The target was human protein Hikeshi (HIKESHI).

Target sequence: MFGCLVAGRLVQTAAQQVAEDKFVFDLPDYESINHVVVFMLGTIPFPEGMGGSVYFSYPDSNGMPVWQLLGFVTNGKPSAIFKISGLKSGEGSQHPFGAMNIVRTPSVAQIGISVELLDSMAQQTPVGNAAVSSVDSFTQFTQKMLDNFYNFASSFAVSQAQMTPSPSEMFIPANVVLKWYENFQRRLAQNPLFW

Starting binder sequence: SDREELIELAERAAYKLEQALQWLAGGDPEFAKRMIELAIRLLREIEELATTPEEEEIVEQAIEAAQEALQLLEQGKPDEVEEILQEAIELLEELIQ

This is the structural model for those sequences.
Amino acid sequence: MFGCLVAGRLVQTAAQQVAEDKFVFDLPDYESINHVVVFMLGTIPFPEGMGGSVYFSYPDSNGMPVWQLLGFVTNGKPSAIFKISGLKSGEGSQHPFGAMNIVRTPSVAQIGISVELLDSMAQQTPVGNAAVSSVDSFTQFTQKMLDNFYNFASSFAVSQAQMTPSPSEMFIPANVVLKWYENFQRRLAQNPLFW
Amino acid sequence: SDREELIELAERAAYKLEQALQWLAGGDPEFAKRMIELAIRLLREIEELATTPEEEEIVEQAIEAAQEALQLLEQGKPDEVEEILQEAIELLEELIQ
Repeated sequence: MFGCLVAGRLVQTAAQQVAEDKFVFDLPDYESINHVVVFMLGTIPFPEGMGGSVYFSYPDSNGMPVWQLLGFVTNGKPSAIFKISGLKSGEGSQHPFGAMNIVRTPSVAQIGISVELLDSMAQQTPVGNAAVSSVDSFTQFTQKMLDNFYNFASSFAVSQAQMTPSPSEMFIPANVVLKWYENFQRRLAQNPLFW
Repeated sequence: SDREELIELAERAAYKLEQALQWLAGGDPEFAKRMIELAIRLLREIEELATTPEEEEIVEQAIEAAQEALQLLEQGKPDEVEEILQEAIELLEELIQ
């Protein structure tokens, strides 16, 4: 149904279903988290005309949950990256989770996903700095990631005369993708903003 | 006040058109269309509050731009929409000042 990913942590794919149309992931030690990725697992789409509103909940100074609308996922855009590092002092949003989140440990937050009508979702306003800008930040990240991959893979390219008789084809050693992944992951772990 | 309400509605409409651009760039024109439809409803409310010929002309032009954008999306032409929505947003920014 849904997945939740934080850099440097195992992906969560077993959301707690708290209602027919509501799902929750726990985020322990949330103060160390800057970004969260929410995505659909791709086996069951939203019903036609519906999508998912994504909320972030953290305990306030009294241990009471504060819920904030991060943004949306839809069948047309089934994944989104949210920046949560600046949200601990934001104002609460209207939310459909009610009193389900009673006082919890101070270090545990939640991601809530509510399946709703697209028309209702369009009327909602996410908190102003939660969503990673799809035009500026996501495009820049994607371009830098693609450039990094292309430059690394290209450094291992061989001519087709060295590999097969098929003209005009270029070849890459089979392990280049793995080398790229390991190098990128290591650099990202050392400096999450190296890109 | 009518002017304060007009400004608030114009800010909301501009924000929804900006969201529509983001959802188009993300590859979801259907959700973008719903954002534009909401913006048109907000623009109709602004039209009822407008009291000067300048305000009336600006909001009428913004409605026409948003309606053209919606029509192009229904025709499957999302690449032609960005500049039109930017024009509508600029018109709303004129109302806000």

All structures and binding effects described here were predicted by computation rather than measured.

The first variant carried G26S, in the binder's first helix, where glycine only grazed target G76 and K77. In terms of binding the target, G26S presumably made the binder far inferior to the running best, then the starting design. The variant could not be placed on the target with confidence, and glycine's sparse contacts did not explain why.

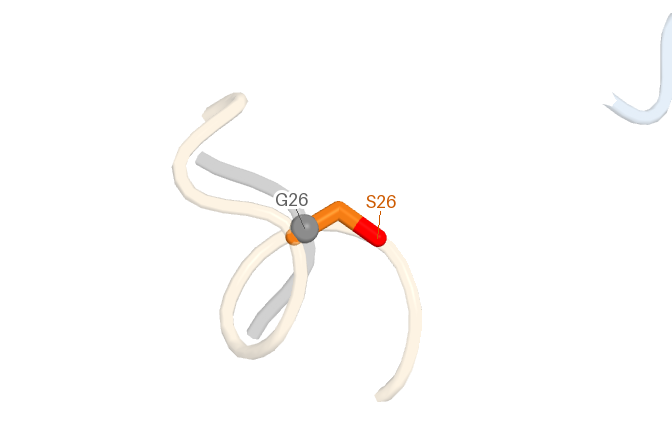
Close-up of G26S, with the old side chain gray and the new one orange; target residues, blue in other close-ups, are too distant to be drawn. In every panel, a dashed line is a polar contact in that particular model; the text follows the consensus of the predictions, so the two can differ.

G26E put an acidic side chain at the same spot beside target G76 and K77. For this variant, binding was expected to be about on par with the running best's, and the mutation was not kept. The glutamate lay against target K77, formed a salt bridge with it and hydrogen-bonded to target S134. The cost of ordering a long, flexible side chain may have offset these gains.

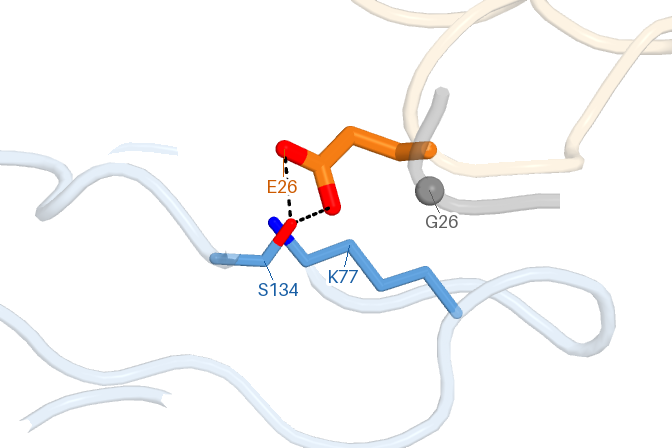
G26E, with target K77 and S134.

G26D replaced that lightly touching glycine with a shorter acid. Compared with the running best, the variant was expected to bind slightly more tightly, and it was carried forward. Aspartate also packed against target K77 and paired with its charge, while binder E30 and R34 gained packing on target L118 and D119, respectively. Aspartate plausibly supplied the charge that serine lacked, with less flexibility to lose than glutamate.

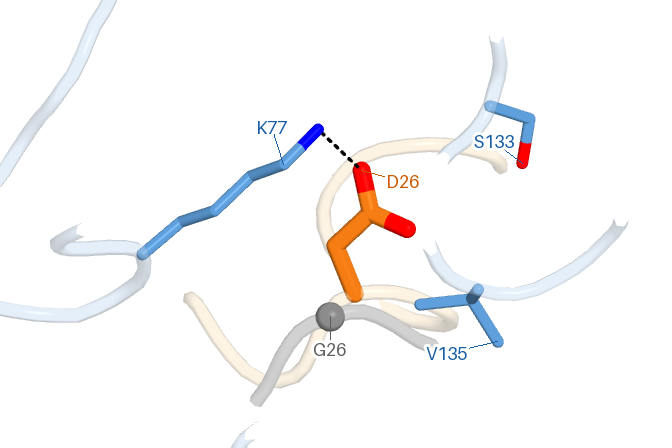
G26D, with target K77, S133 and V135.

In the binder's second helix, M35V shortened a methionine that rested on target A122. Versus the running best, this variant was probably the weaker binder, and it was set aside. Valine still touched A122, and binder K16 gained a hydrogen bond to target T125, but binder F31 lost contact with target T74. The smaller side chain may have let the neighboring packing shift.

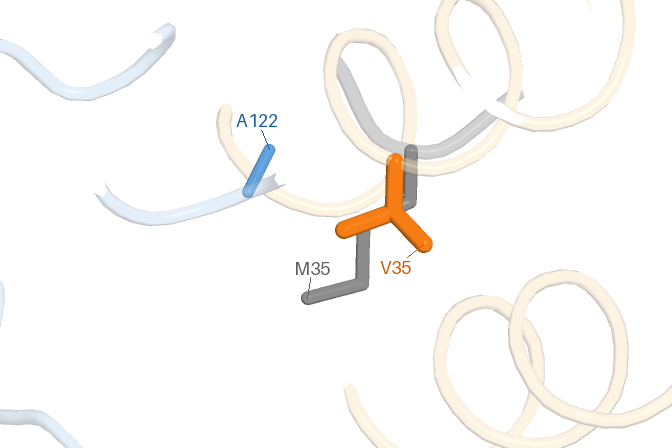
M35V, with target A122.

Y15V removed a first-helix aromatic ring that lay against target T125. With this mutation, predicted affinity held roughly steady, and the running best stayed unchanged. Valine made no lasting target contact, and binder R34 lost its packing on target D119. However, binder K16 and Q22 gained hydrogen bonds to target T125 and S133, respectively. Either the tyrosine contributed little or these bonds compensated.

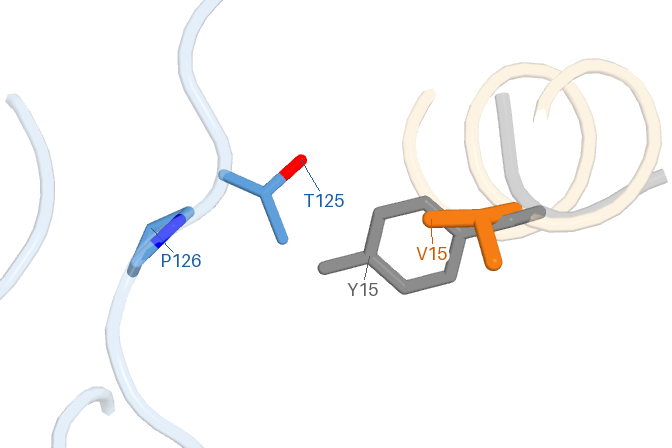
Y15V, with target T125 and P126.

R34N changed a second-helix arginine that packed against target L118 and D119 and formed a salt bridge with the latter. For binding, the mutation presumably left the design far inferior to the running best, so arginine stayed. No reliable bound arrangement emerged. Short, neutral asparagine likely could replace neither arginine's reach nor its charge pairing.

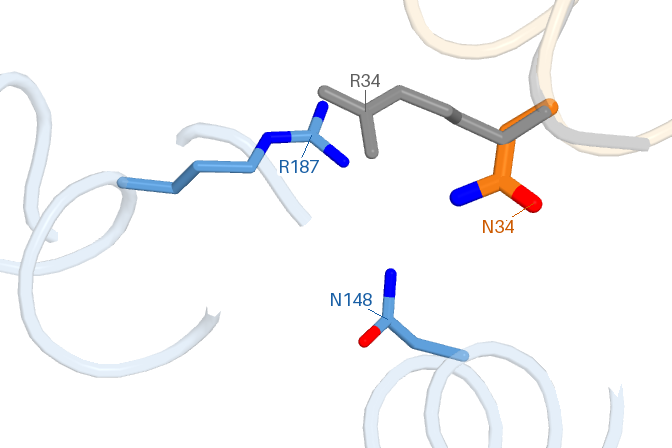
R34N, with the old binder overlaid on the new pose and target N148 and R187 drawn.

M35I exchanged the methionine on target A122 for a branched side chain of similar size. Binding was expected to be slightly stronger than the running best's, and M35I joined G26D. Isoleucine touched the same alanine, so the contacts alone did not explain the gain. It may have been usefully stiffer than methionine while retaining bulk that valine lacked.

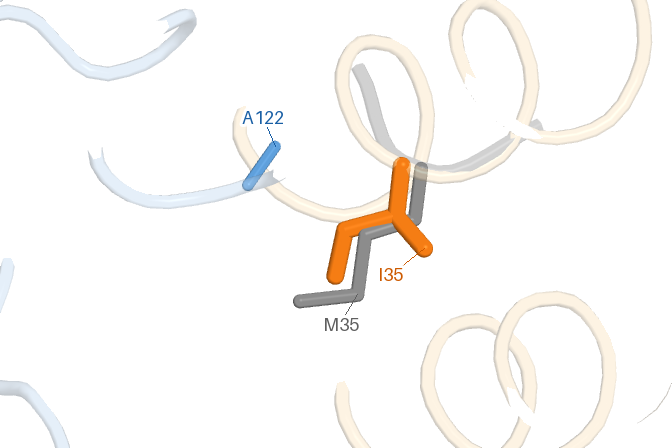
M35I, with target A122.

Q19L placed a hydrophobic residue in the first helix, where glutamine had no persistent contact with the target. One would have expected this variant to bind more weakly than the running best, and it was dropped. Leucine found no steady partner either. The contacts gave no clear cause, though a nonpolar group generally offers little unless it is buried.

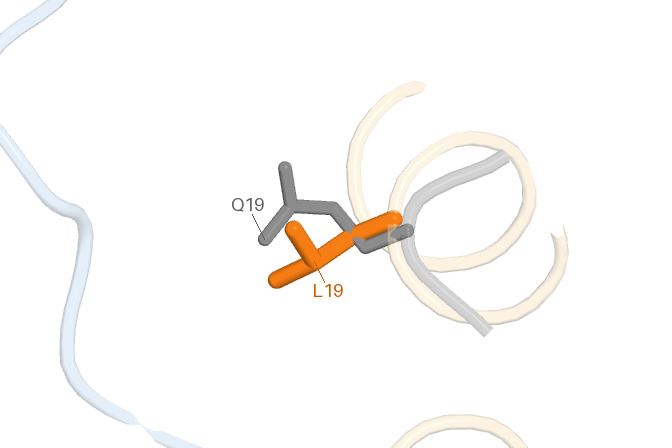
Q19L, with no target residue near enough to be drawn.

F31W enlarged a second-helix ring nestled among target F72, T74, L118, M121 and A122. Versus the running best, the variant was probably a much weaker binder, and phenylalanine was retained. Its placement on the target was uncertain. Tryptophan's double ring may have been too large for this mostly hydrophobic pocket.

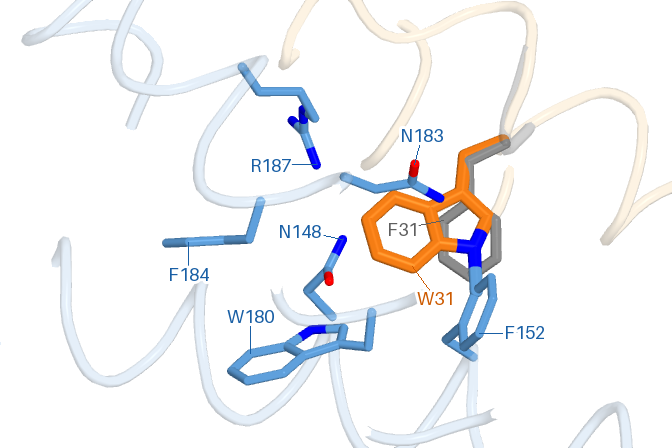
F31W, with the old binder overlaid on the new pose and target N148, F152, W180, N183, F184 and R187 drawn.

Q19F swapped the binder's unengaged glutamine for an aromatic residue. With it, affinity was predicted to fall below that of the running best, so it was not kept. The ring reached target F72 and P126, but binder D26 now pressed against the like-charged target D136. Accommodating a rigid ring may have shifted the binder into a repulsion that outweighed the added packing.

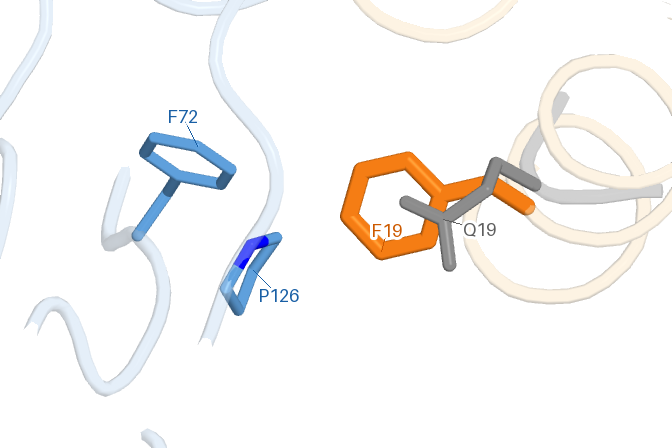
Q19F, with target F72 and P126.

Q19M replaced the same glutamine, still without a steady target partner, with an unbranched nonpolar chain. In binding terms, this presumably made the design slightly superior to the running best, and the mutation was carried forward. Methionine settled against target F72. Its flexibility likely let it reach a surface that leucine missed, without the charge conflict that accompanied phenylalanine.

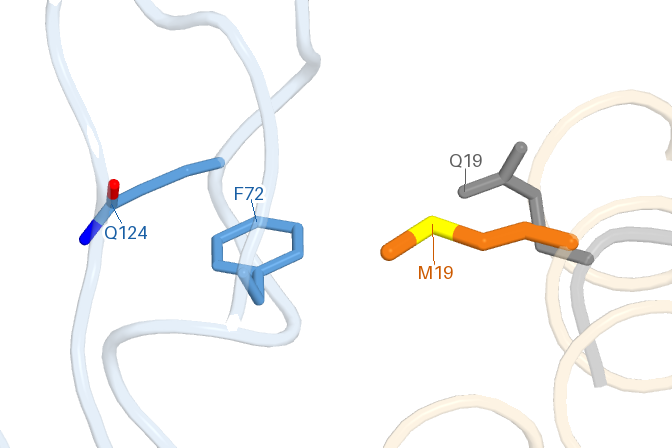
Q19M, with target F72 and Q124.

F31Y added a hydroxyl to the binder ring surrounded by target F72, T74, L118, M121 and A122. For this variant, expected binding was far weaker than the running best's, and it was discarded. The modelling yielded no trustworthy complex. Burying a hydroxyl without a hydrogen-bond partner is costly, and the pocket may also have lacked room for it.

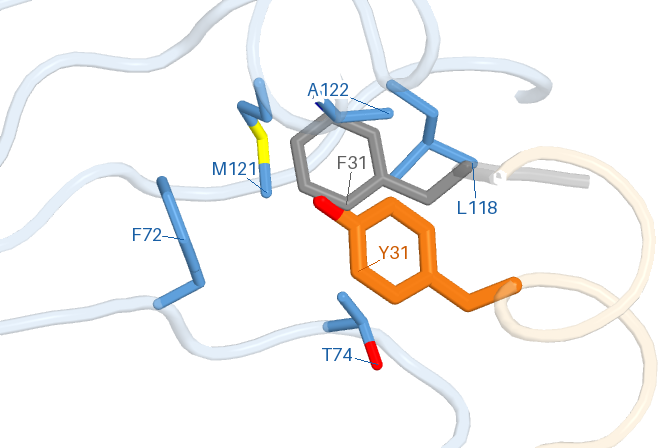
F31Y, with target F72, T74, L118, M121 and A122.

Farther along the second helix, L38Y altered a leucine that leaned on target Q123. Compared with the running best, the variant was expected to bind far more tightly, and it took over that role. Tyrosine packed on the same glutamine, so no new partner accounted for the size of the gain. Its broad, flat ring may have covered Q123 better than leucine did.

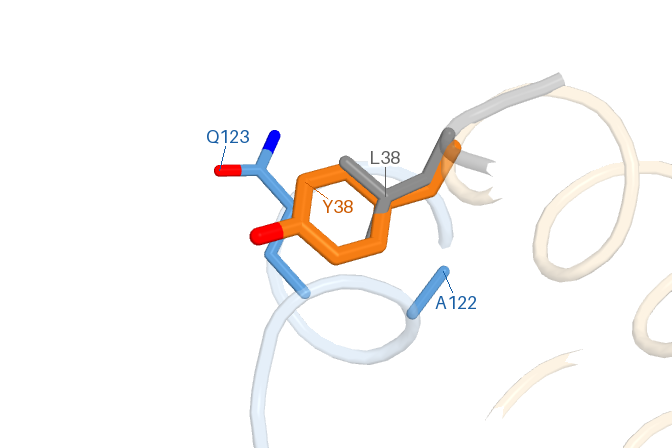
L38Y, with target A122 and Q123.

D28Y lay in the loop between the binder's first two helices, where aspartate hydrogen-bonded to target T74 and sat against target G76. Versus the running best, this variant was probably the weaker binder by a wide margin, and aspartate stayed. No binding mode could be assigned confidently. The bulky ring may have both removed the hydrogen bond and crowded the target's loop.

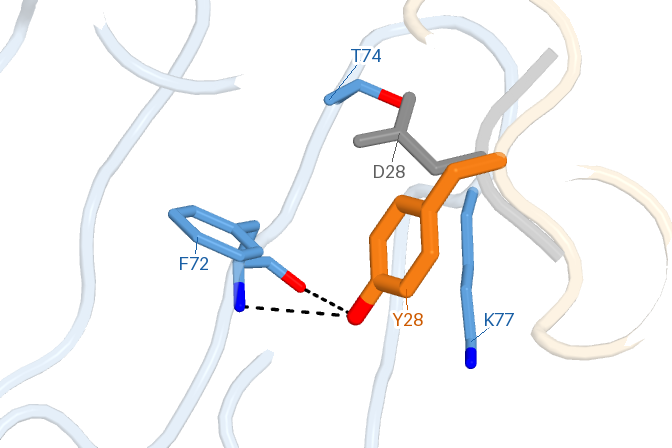
D28Y, with the old binder overlaid on the new pose and target F72, T74 and K77 drawn.

K16Q changed a first-helix lysine that hydrogen-bonded to the backbone of target A122 and Q124. With this mutation, predicted affinity fell relative to the running best, so lysine was kept. Glutamine merely brushed target A122 and T125, and binder M19 lost its contact with target F72. The shorter, uncharged side chain was probably less able to engage the backbone carbonyls.

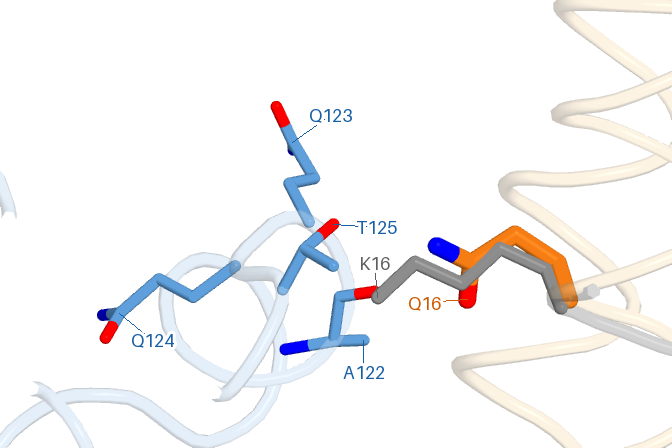
K16Q, with target A122, Q123, Q124 and T125.

F31I put a branched aliphatic residue in place of the ring contacting target F72, T74, L118, M121 and A122. In terms of binding, it presumably made the design far inferior to the running best, and it was not adopted. Isoleucine retained only the L118 contact. Binder M19 moved from target F72 to P126, and binder Q22 met target S133. Together with the tryptophan and tyrosine variants, this suggested that the pocket depended on phenylalanine's shape as well as its hydrophobicity.

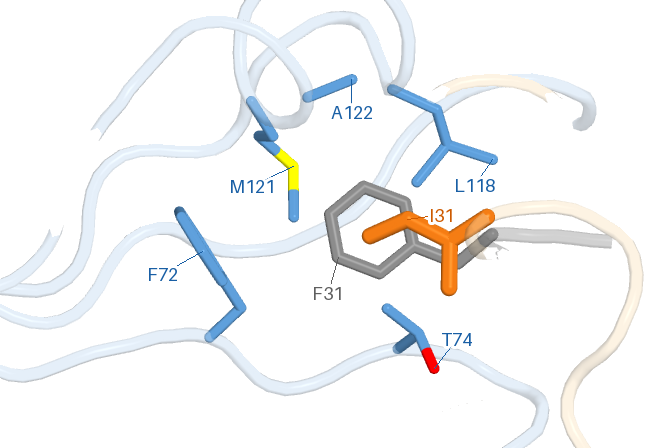
F31I, with target F72, T74, L118, M121 and A122.

The best design overall combined Q19M, G26D, M35I and L38Y. It was predicted to bind far better than the starting design, with a confidently modelled interface.

Final binder sequence: SDREELIELAERAAYKLEMALQWLADGDPEFAKRIIEYAIRLLREIEELATTPEEEEIVEQAIEAAQEALQLLEQGKPDEVEEILQEAIELLEELIQ

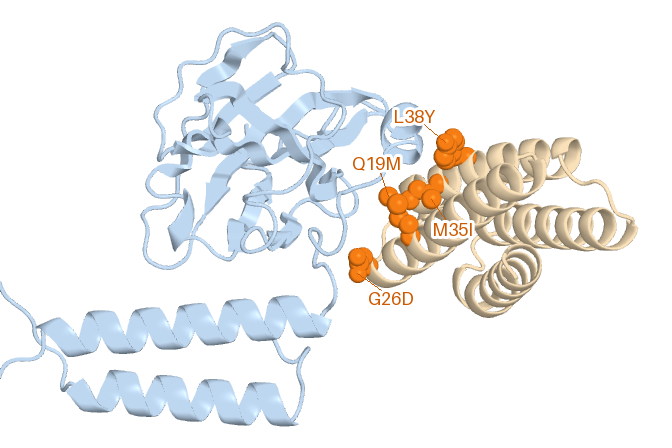
The whole final complex, with the target pale blue, the binder pale orange and the side chains of Q19M, G26D, M35I and L38Y as orange spheres.

Against Hikeshi, the predictions favored phenylalanine at binder position 31, filling the pocket around target F72, L118 and M121, supported by polar anchors. These were binder R34 paired with target D119, binder D28 bonded to target T74, and binder K16 reaching the backbone of target A122 and Q124. Tyrosine at position 38, against target Q123, gave the largest predicted gain. Smaller ones came from aspartate at 26 beside target K77, isoleucine at 35 on target A122 and flexible methionine at 19 on target F72. Binder Y15 tolerated replacement by valine, while binder W23 contacted target F72, T74 and K77 but was never varied. The predictions argued against a larger, more polar or aliphatic residue at 31, shorter neutral residues at 16 and 34, and a bulky ring at 28, as well as serine at 26, valine at 35, and leucine or phenylalanine at 19.